# Shaping a minibinder against a DUF1569 protein

A protein surface that mixes hydrophobic side chains, charged groups and exposed backbone poses a problem of exchange. Covering nonpolar atoms is generally favorable, but each polar group stripped of its water needs a new partner. The site considered here, on a DUF1569 domain-containing protein from Seonamhaeicola, presented such a mixture to a 94-residue minibinder.

Target sequence: MKSLFESEALEEVLLRINKLKSSSKPKWGSMNASQMVKHCHGPIEVAMGTKQLDANIGFMKKLVFRLFKSALYNDRSYKQGIPTAPEYVVRDTPVFKTEKDQLITLVKAFNGLKDKKEWNTHPLFGKLTAEQWAKSQYKHLDHHLRQFGV

Starting binder sequence: GEEEDEEFSEEEIEEAKKEFEEEMEEDGFNLDSVFDSPEERDKALTDLVKAALRYRRGESPKFEREAAEALIAFLNSFTPAARERFVRSMFSFV

Predicted starting complex, target first:
């Protein structure tokens, strides 16, 4: 899996984001382009510690999330139409340009953390290394960019 | 064998199985609908629950691998359609 700390991966993701238009159509799922761009803020904000997820779930679900931690950063693509966390659901109609500019800002800010020594524990999946965080961000962005044909 | 019988009581195993079934039902997932036989369901669920209880008792790399193997075997007992529903149910927070 590419890492969002790599300059080539950063440049690739930024070029792909810049290809998005407000009229871009999804290949699967029900989000429009503005909603998808806003949705992509959430996982970056969790990684940076500016957004919280509710981890009040049963023991068996905690075990499943912990054992599937590698799914965040392995080479296996996410399946199409996987549900998202409630905190990532976009219910309104966001302004495309505003949310796209903010996504570009968040992606660049995340890349700027490549030398960060201490990383938060993921509330569902447990402890991640810096590299596992960076791979997880690339994987999530790549999934949604592919969803919109970019 | 007999040492495994003393590792966890039948009551502990049945309670953990019930707990797992209740968690899955809360997500709208019924385990009875995804197995070809009650015997296969009971074996797969028992193996998973035992591995989960070992992991909860002591979070070691060994027990983590055993729990992961048991979960993979559990999911491999599913039809492809049922496996997809399970993944959708469990990753609603990704």
């Amino acid at each position: 899996m590419k890492s969002l700390f790599e300059s080539e991966a950063l440049e690739e993701v930024l070029l792909r984001i810049n290809k998005l238009k407000s009229s871009s159509k999804p290949k699967w799922g029900s989000m429009n382009a503005s909603q998808m761009v806003k949705h992509c803020h959430g996982p970056i904000e969790v990684a940076m510690g500016t957004k919280q997820l509710d981890a009040n779930i049963g023991f068996m679900k905690k075990l499943v999330f912990r054992l599937f931690k590698s799914a965040l950063y392995n080479d296996r693509s996410y399946k199409q139409g996987i549900p998202t966390a409630p905190e990532y659901v976009v219910r309104d109609t966001p302004v495309f340009k505003t949310e796209k500019d903010q996504l570009i800002t968040l992606v660049k800010a995340f890349n700027g953390l490549k030398d960060k020594k201490e990383w938060n524990t993921h509330p569902l999946f447990g402890k991640l290394t810096a590299e596992q965080w960076a791979k997880s961000q690339y994987k999530h962005l790549d999934h949604h960019l592919r969803q919109f044909g970019v | 064998g007999e040492e495994e019988d003393e590792e966890f009581s039948e009551e502990e195993i049945e309670e953990a199985k019930k707990e797992f079934e209740e968690e899955m039902e809360e997500d709208g997932f019924n385990l009875d609908s995804v197995f070809d036989s009650p015997e296969e369901r009971d074996k797969a669920l028992t193996d998973l629950v035992k591995a989960a209880l070992r992991y909860r008792r002591g979070e070691s790399p060994k027990f983590e691998r055993e729990a992961a193997e048991a979960l993979i075997a559990f999911l491999n007992s599913f039809t492809p359609a049922a496996r997809e529903r399970f993944v959708r149910s469990m990753f609603s927070f990704v």

All structures and binding effects described here came from computation, and none was measured. Each round made one substitution in the parent sequence, meaning the best design up to that point.

## The C-terminal tail and helix 3

Round 1 made V94F at the binder's C-terminus. The starting design had no reliable placement on the target, so Val94 had no assignable contacts. The predicted effect was neutral for binding, and valine stayed. Phe94 lay against target Ala71, Leu72, Tyr78 and Phe125, but reaching this hydrophobic cluster brought no clear advantage.

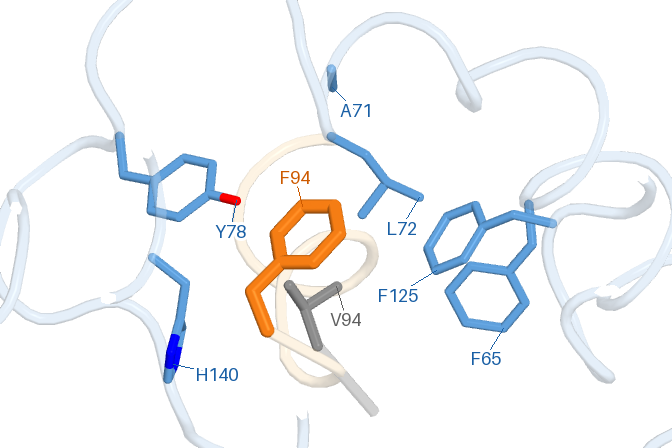
V94F, with the old side chain in gray, the new one in orange, and target residues including Ala71, Leu72, Tyr78 and Phe125 in blue. Dashes in these pictures mark polar contacts in a single prediction; the text counts only contacts that most of the models share.

Round 2 introduced A67P into binder helix 3, where the alanine's partners were likewise unknown. Predicted binding suffered, and the substitution was dropped. The variant still had no dependable placement. Proline lacks the amide hydrogen that helical hydrogen bonding requires, so it may have disturbed the helix.

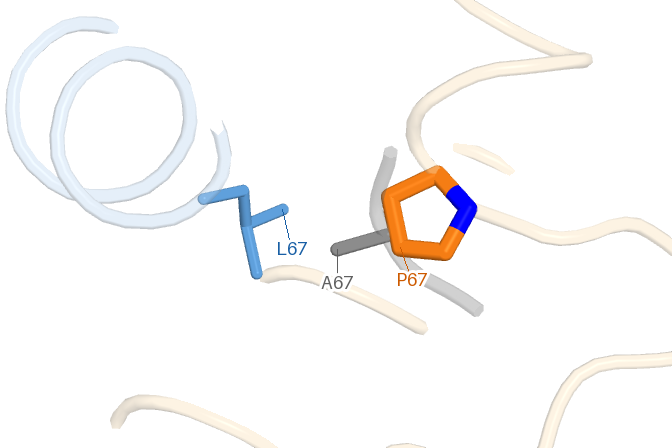
A67P near target Leu67, with the old binder superimposed on the new pose.

Round 3 tried I72R in the same helix, again with no contacts known for the old residue. The variant behaved as an improved binder in the prediction and became the parent sequence. Arg72 made no persistent contact with the target, so direct interactions did not explain the gain, although the binder now had a definable interface.

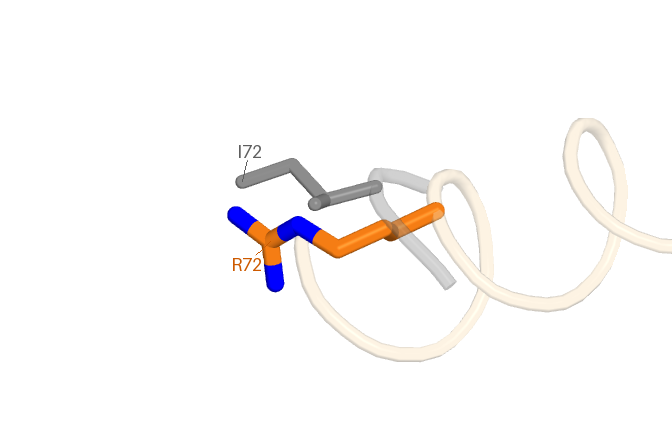
I72R, with no target residue near enough to be drawn.

Round 4 made S92Y in the tail, where serine rested against target Pro83 and Thr84 and shared a backbone hydrogen bond with Ala85. Following this substitution, the modelled complex was more stable, and tyrosine was kept. Tyr92 contacted target Phe65, Pro83, Thr84, Ala85, Pro86 and Leu124, while binder Met90 and Phe91 shifted toward target Lys61 and Val64, respectively. The ring probably covered nonpolar surface that serine was too small to reach.

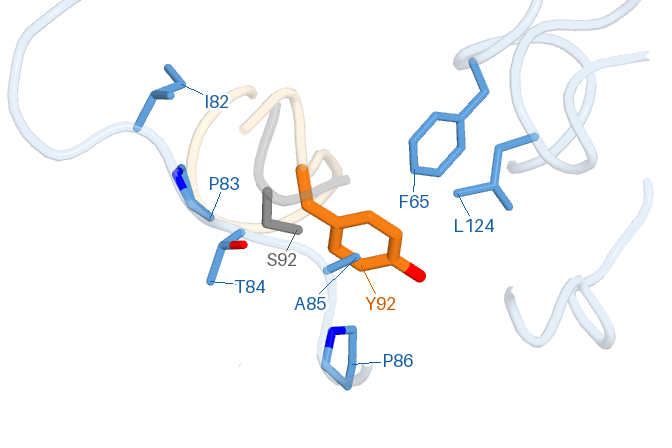
S92Y among target Phe65, Pro83, Thr84, Ala85, Pro86 and Leu124.

Round 5 tested the adjacent F93L. Binder Phe93 sat among target Phe68, Ala71, Tyr78, Ile82 and Phe125, with a backbone hydrogen bond to Pro83. The computed effect was neutral, and the parent sequence stood. Leucine packed against only Tyr78 and Ile82 but made backbone bonds to both Pro83 and Ala85. The added bond, along with new contacts from binder helix 1, may have offset the lost packing.

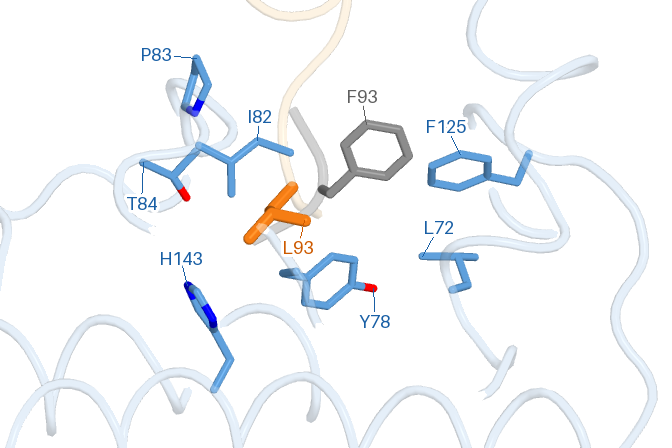
F93L beside target Tyr78, Ile82, Pro83 and Phe125.

## The N-terminal periphery

Round 6 made E15A in binder helix 1, at a glutamate with no lasting target contact. Predicted binding was essentially unaffected, and the change was not kept. Alanine also stayed clear of the target. The binder shifted, bringing its Phe20 against target Phe59 and Leu63 while its Ala52 left target Met60, in what appeared to be an even trade.

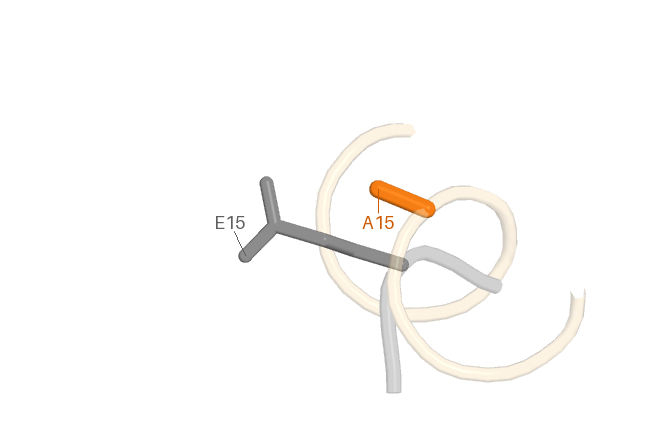
E15A, with no target residue within drawing distance.

Round 7 introduced F8V in the binder's N-terminal loop, where phenylalanine had no regular partner on the target. This variant was predicted to be an improved binder and was carried forward. Val8 did not engage the target either, but binder Met90 gained a hydrogen bond from its backbone to target Lys61, and binder Phe91 packed against the same lysine. Any benefit was presumably indirect.

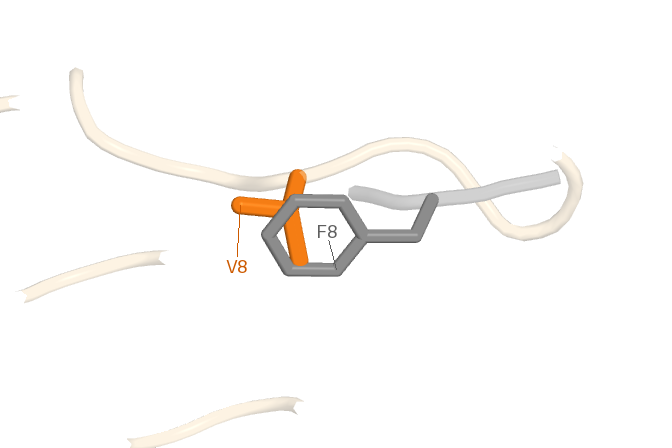
F8V, with no target residue close enough to appear.

## The aromatic cluster and the target's helical face

Round 8 repeated F93L in the new parent sequence, where Phe93 still touched target Phe68, Ala71, Tyr78, Ile82 and Phe125. Following the substitution, the modelled complex was less stable, so phenylalanine remained. Leucine made the same contacts as in round 5, but the recently acquired interactions with target Lys61 disappeared amid other rearrangements. The cost of a smaller side chain thus seemed to depend on how the rest of the interface adjusted.

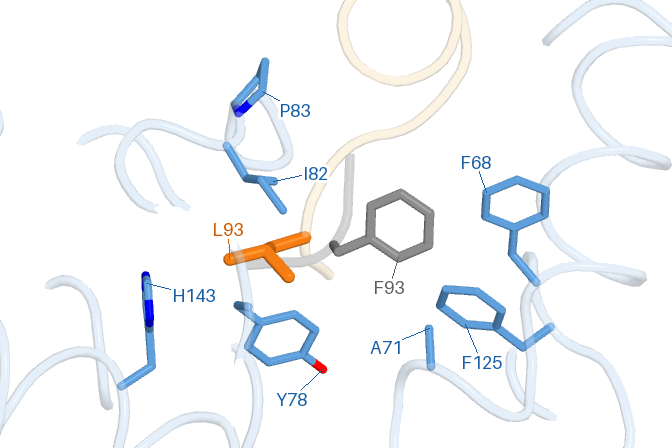
F93L with target Phe68, Ala71, Tyr78, Ile82 and Phe125.

Round 9 made Y55L in binder helix 2, where tyrosine leaned on target Leu63. The predicted effect was unfavorable for binding, and the variant was discarded. Leu55 met target Arg66 instead, and binder Phe91 lost its contact with target Lys61. Although hydrophobic, leucine may have lacked the reach or shape to cover Leu63 from this position.

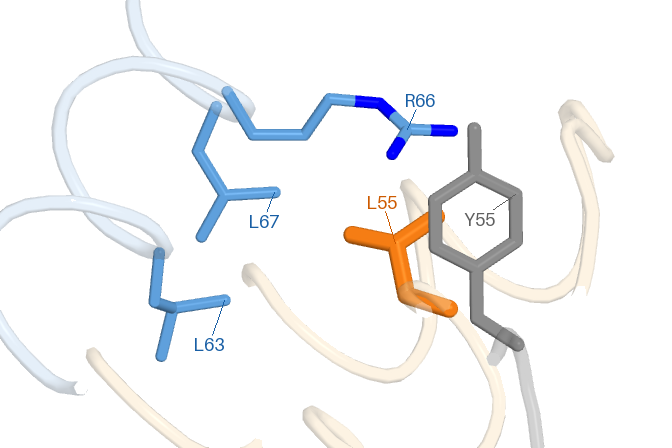
Y55L near target Leu63, Arg66 and Leu67.

Round 10 tried F91L in the tail, replacing a ring that contacted target Lys61, Val64 and Phe65. Predicted binding improved, and leucine entered the parent sequence. Leu91 kept Val64 and Phe65 and reached target Phe68. Binder Ala68, Phe86 and Val87 also gained contacts with target Leu67, Val64 and Phe68, respectively. Here the smaller hydrophobic side chain probably allowed the surrounding surfaces to settle together.

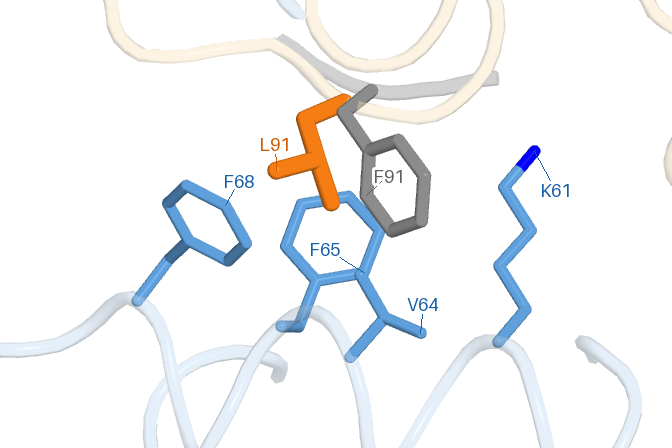
F91L against target Lys61, Val64, Phe65 and Phe68.

Round 11 made A68L in binder helix 3, at the alanine that now touched target Leu67. The variant behaved as an improved binder in the model and was adopted. Leu68 spanned target Leu63, Arg66 and Leu67, while binder Tyr55 gained target Phe59 and binder Leu71 gained target Leu63. Leucine likely filled space that a methyl group had left open between the helices.

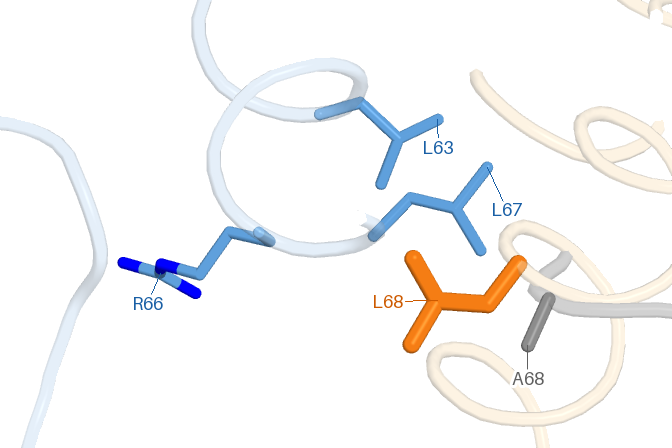
A68L facing target Leu63, Arg66 and Leu67.

## The polar rim and the hydrophobic center

Round 12 introduced E23S in binder helix 1. The glutamate lay against target Gly58 and hydrogen-bonded to the backbone of Gly58 and Lys61. Following the change, the computed complex was about equally stable, and glutamate stayed. Serine only grazed Lys61. The lost hydrogen bonds may have been worth little because water could replace them.

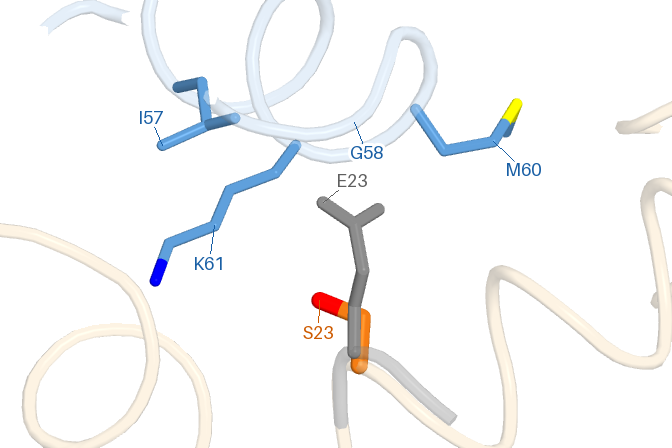
E23S near target Ile57, Gly58, Met60 and Lys61.

Round 13 made L91K at the binder leucine lodged against target Val64, Phe65 and Phe68. The predicted effect was strongly unfavorable, and lysine was rejected. Lys91 touched the same residues, so the identity of its neighbors gave no warning. Its methylene chain could lie along them, but its charged tip probably lost hydration without finding a compensating partner.

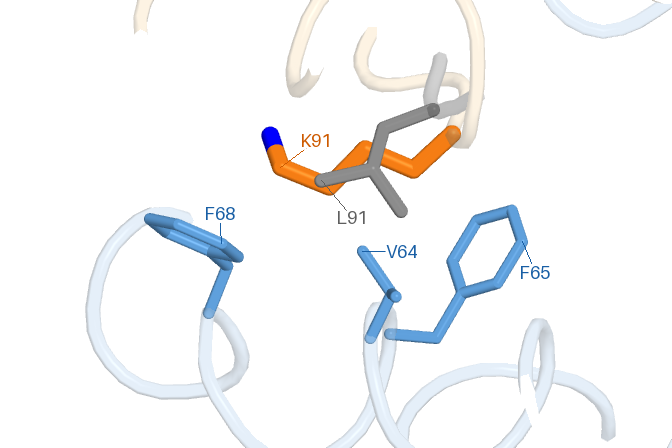
L91K among target Val64, Phe65 and Phe68.

Round 14 reversed a charge in binder helix 1 with E21R, at a position without sustained target contact. Predicted binding was little affected, and the parent sequence was retained. Arg21 found no partner either, as would suit a position facing solvent. Binder Glu23 lost its bond to the backbone of target Lys61 at no evident cost.

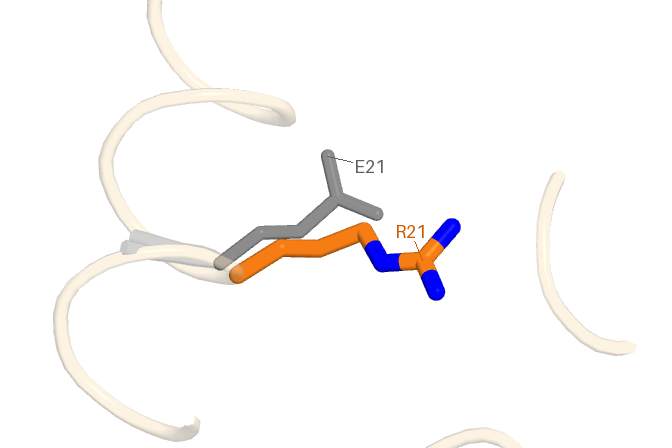
E21R, with no target residue near enough to show.

Round 15 tested E64L in binder helix 3, where glutamate formed a salt bridge with target Arg66. In the prediction, the variant behaved as a binder equivalent to the parent sequence, and it was not adopted. Leu64 merely brushed target Leu63 and Arg66. Either the salt bridge contributed little, as is common for exposed ion pairs, or slight nonpolar contact made up for it.

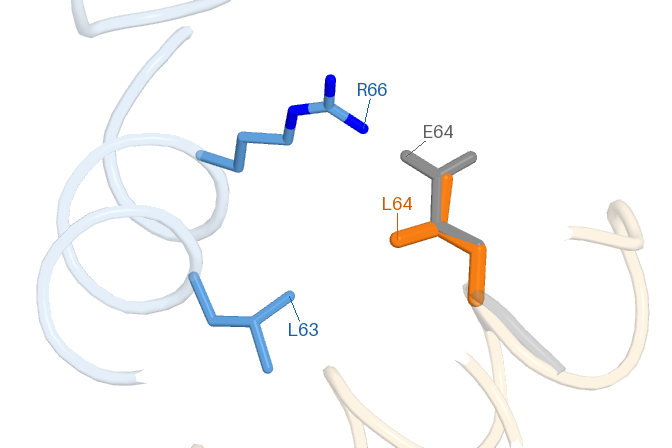
E64L beside target Leu63 and Arg66.

Round 16 made A67Q, at a binder alanine that by now rested on target Leu63. Following this substitution, the modelled complex was far less stable, and alanine was kept. Gln67 still touched Leu63, but binder Ala52 and Tyr55 lost target Met60 and Phe59, respectively. The longer, polar side chain may have crowded the junction and displaced helix 2. Together with A67P, this suggested a need for a small residue that favors a helix.

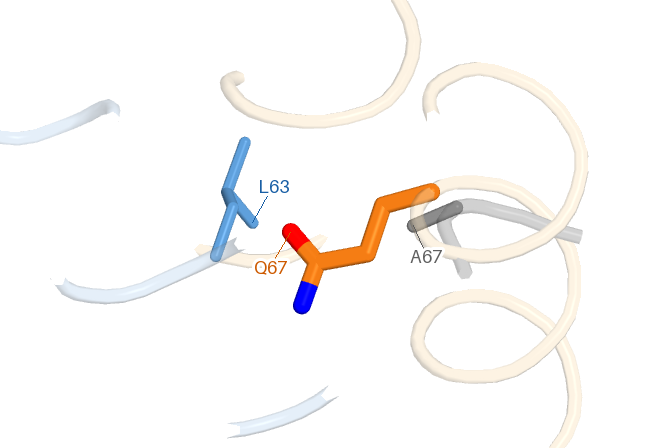
A67Q against target Leu63.

Round 17 returned to F93L, with Phe93 still contacting target Phe68, Ala71, Tyr78, Ile82 and Phe125. The computed effect was neutral for binding, leaving the parent sequence unchanged. This time leucine kept all those partners except Phe68 and preserved the backbone bond to target Pro83. It could apparently stand in for the ring in some backgrounds, though it surpassed it in none.

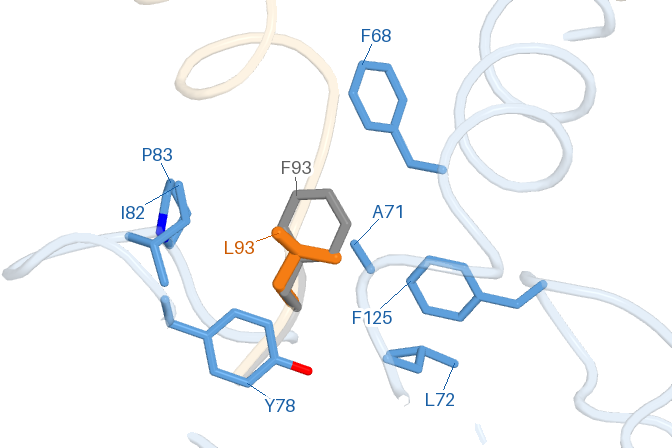
F93L surrounded by target Phe68, Ala71, Tyr78, Ile82, Pro83 and Phe125.

Round 18 introduced L91E, again replacing the leucine that met target Val64, Phe65 and Phe68. Predicted binding suffered greatly, and leucine stayed. Glu91 left that patch for target Ile82, and binder Arg88 lost its packing against target Pro83 and its hydrogen bonds to the backbone of Gly81 and Gln80. Since both charges fared badly at position 91, the likely cause was the cost of placing any charge on this nonpolar surface.

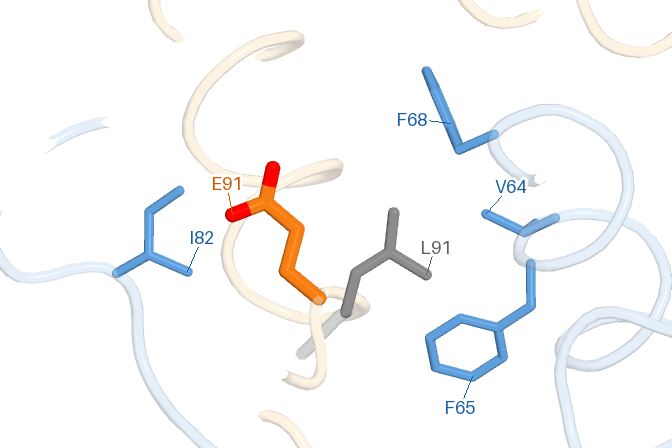
L91E with target Val64, Phe65, Phe68 and Ile82.

## The whole interface

The best design carried F8V, A68L, I72R, F91L and S92Y. It was predicted to bind far better than the starting design, and its interface was modelled with confidence.

Final binder sequence: GEEEDEEVSEEEIEEAKKEFEEEMEEDGFNLDSVFDSPEERDKALTDLVKAALRYRRGESPKFEREALEALRAFLNSFTPAARERFVRSMLYFV

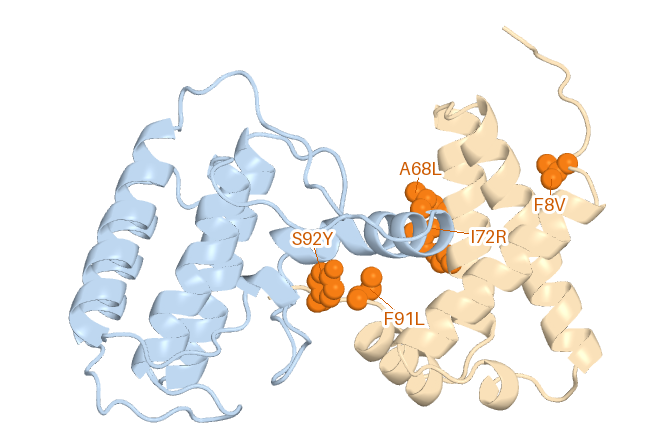
The final complex, with the target in pale blue, the binder in pale orange, and side chains that differ from the start as orange spheres.

The predictions favored a binder that covered two adjoining hydrophobic regions. Along the target's helical face, from Phe59 to Phe68, they favored tyrosine at binder position 55, a small alanine at 67, and leucines at 68 and 91. Across the target's loops and aromatic cluster, they favored a large ring at binder position 92, with phenylalanine the safer choice at 93. The backbone of binder Phe93 and Val94 supplied hydrogen bonds to the target segment from Pro83 to Ala85. Binder Val8 and Arg72 were also preferred, for unclear reasons, although Arg72 eventually touched target Leu67.

The polar contacts of binder Glu23 and Glu64 were individually dispensable, and positions 15 and 21 tolerated the changes tried. The changes to avoid were a charge at binder position 91, proline or glutamine at 67, and leucine at 55. Overall, the predictions favored nonpolar packing sized to each position, with more bulk than the starting design offered at 68 and 92 and less at 91.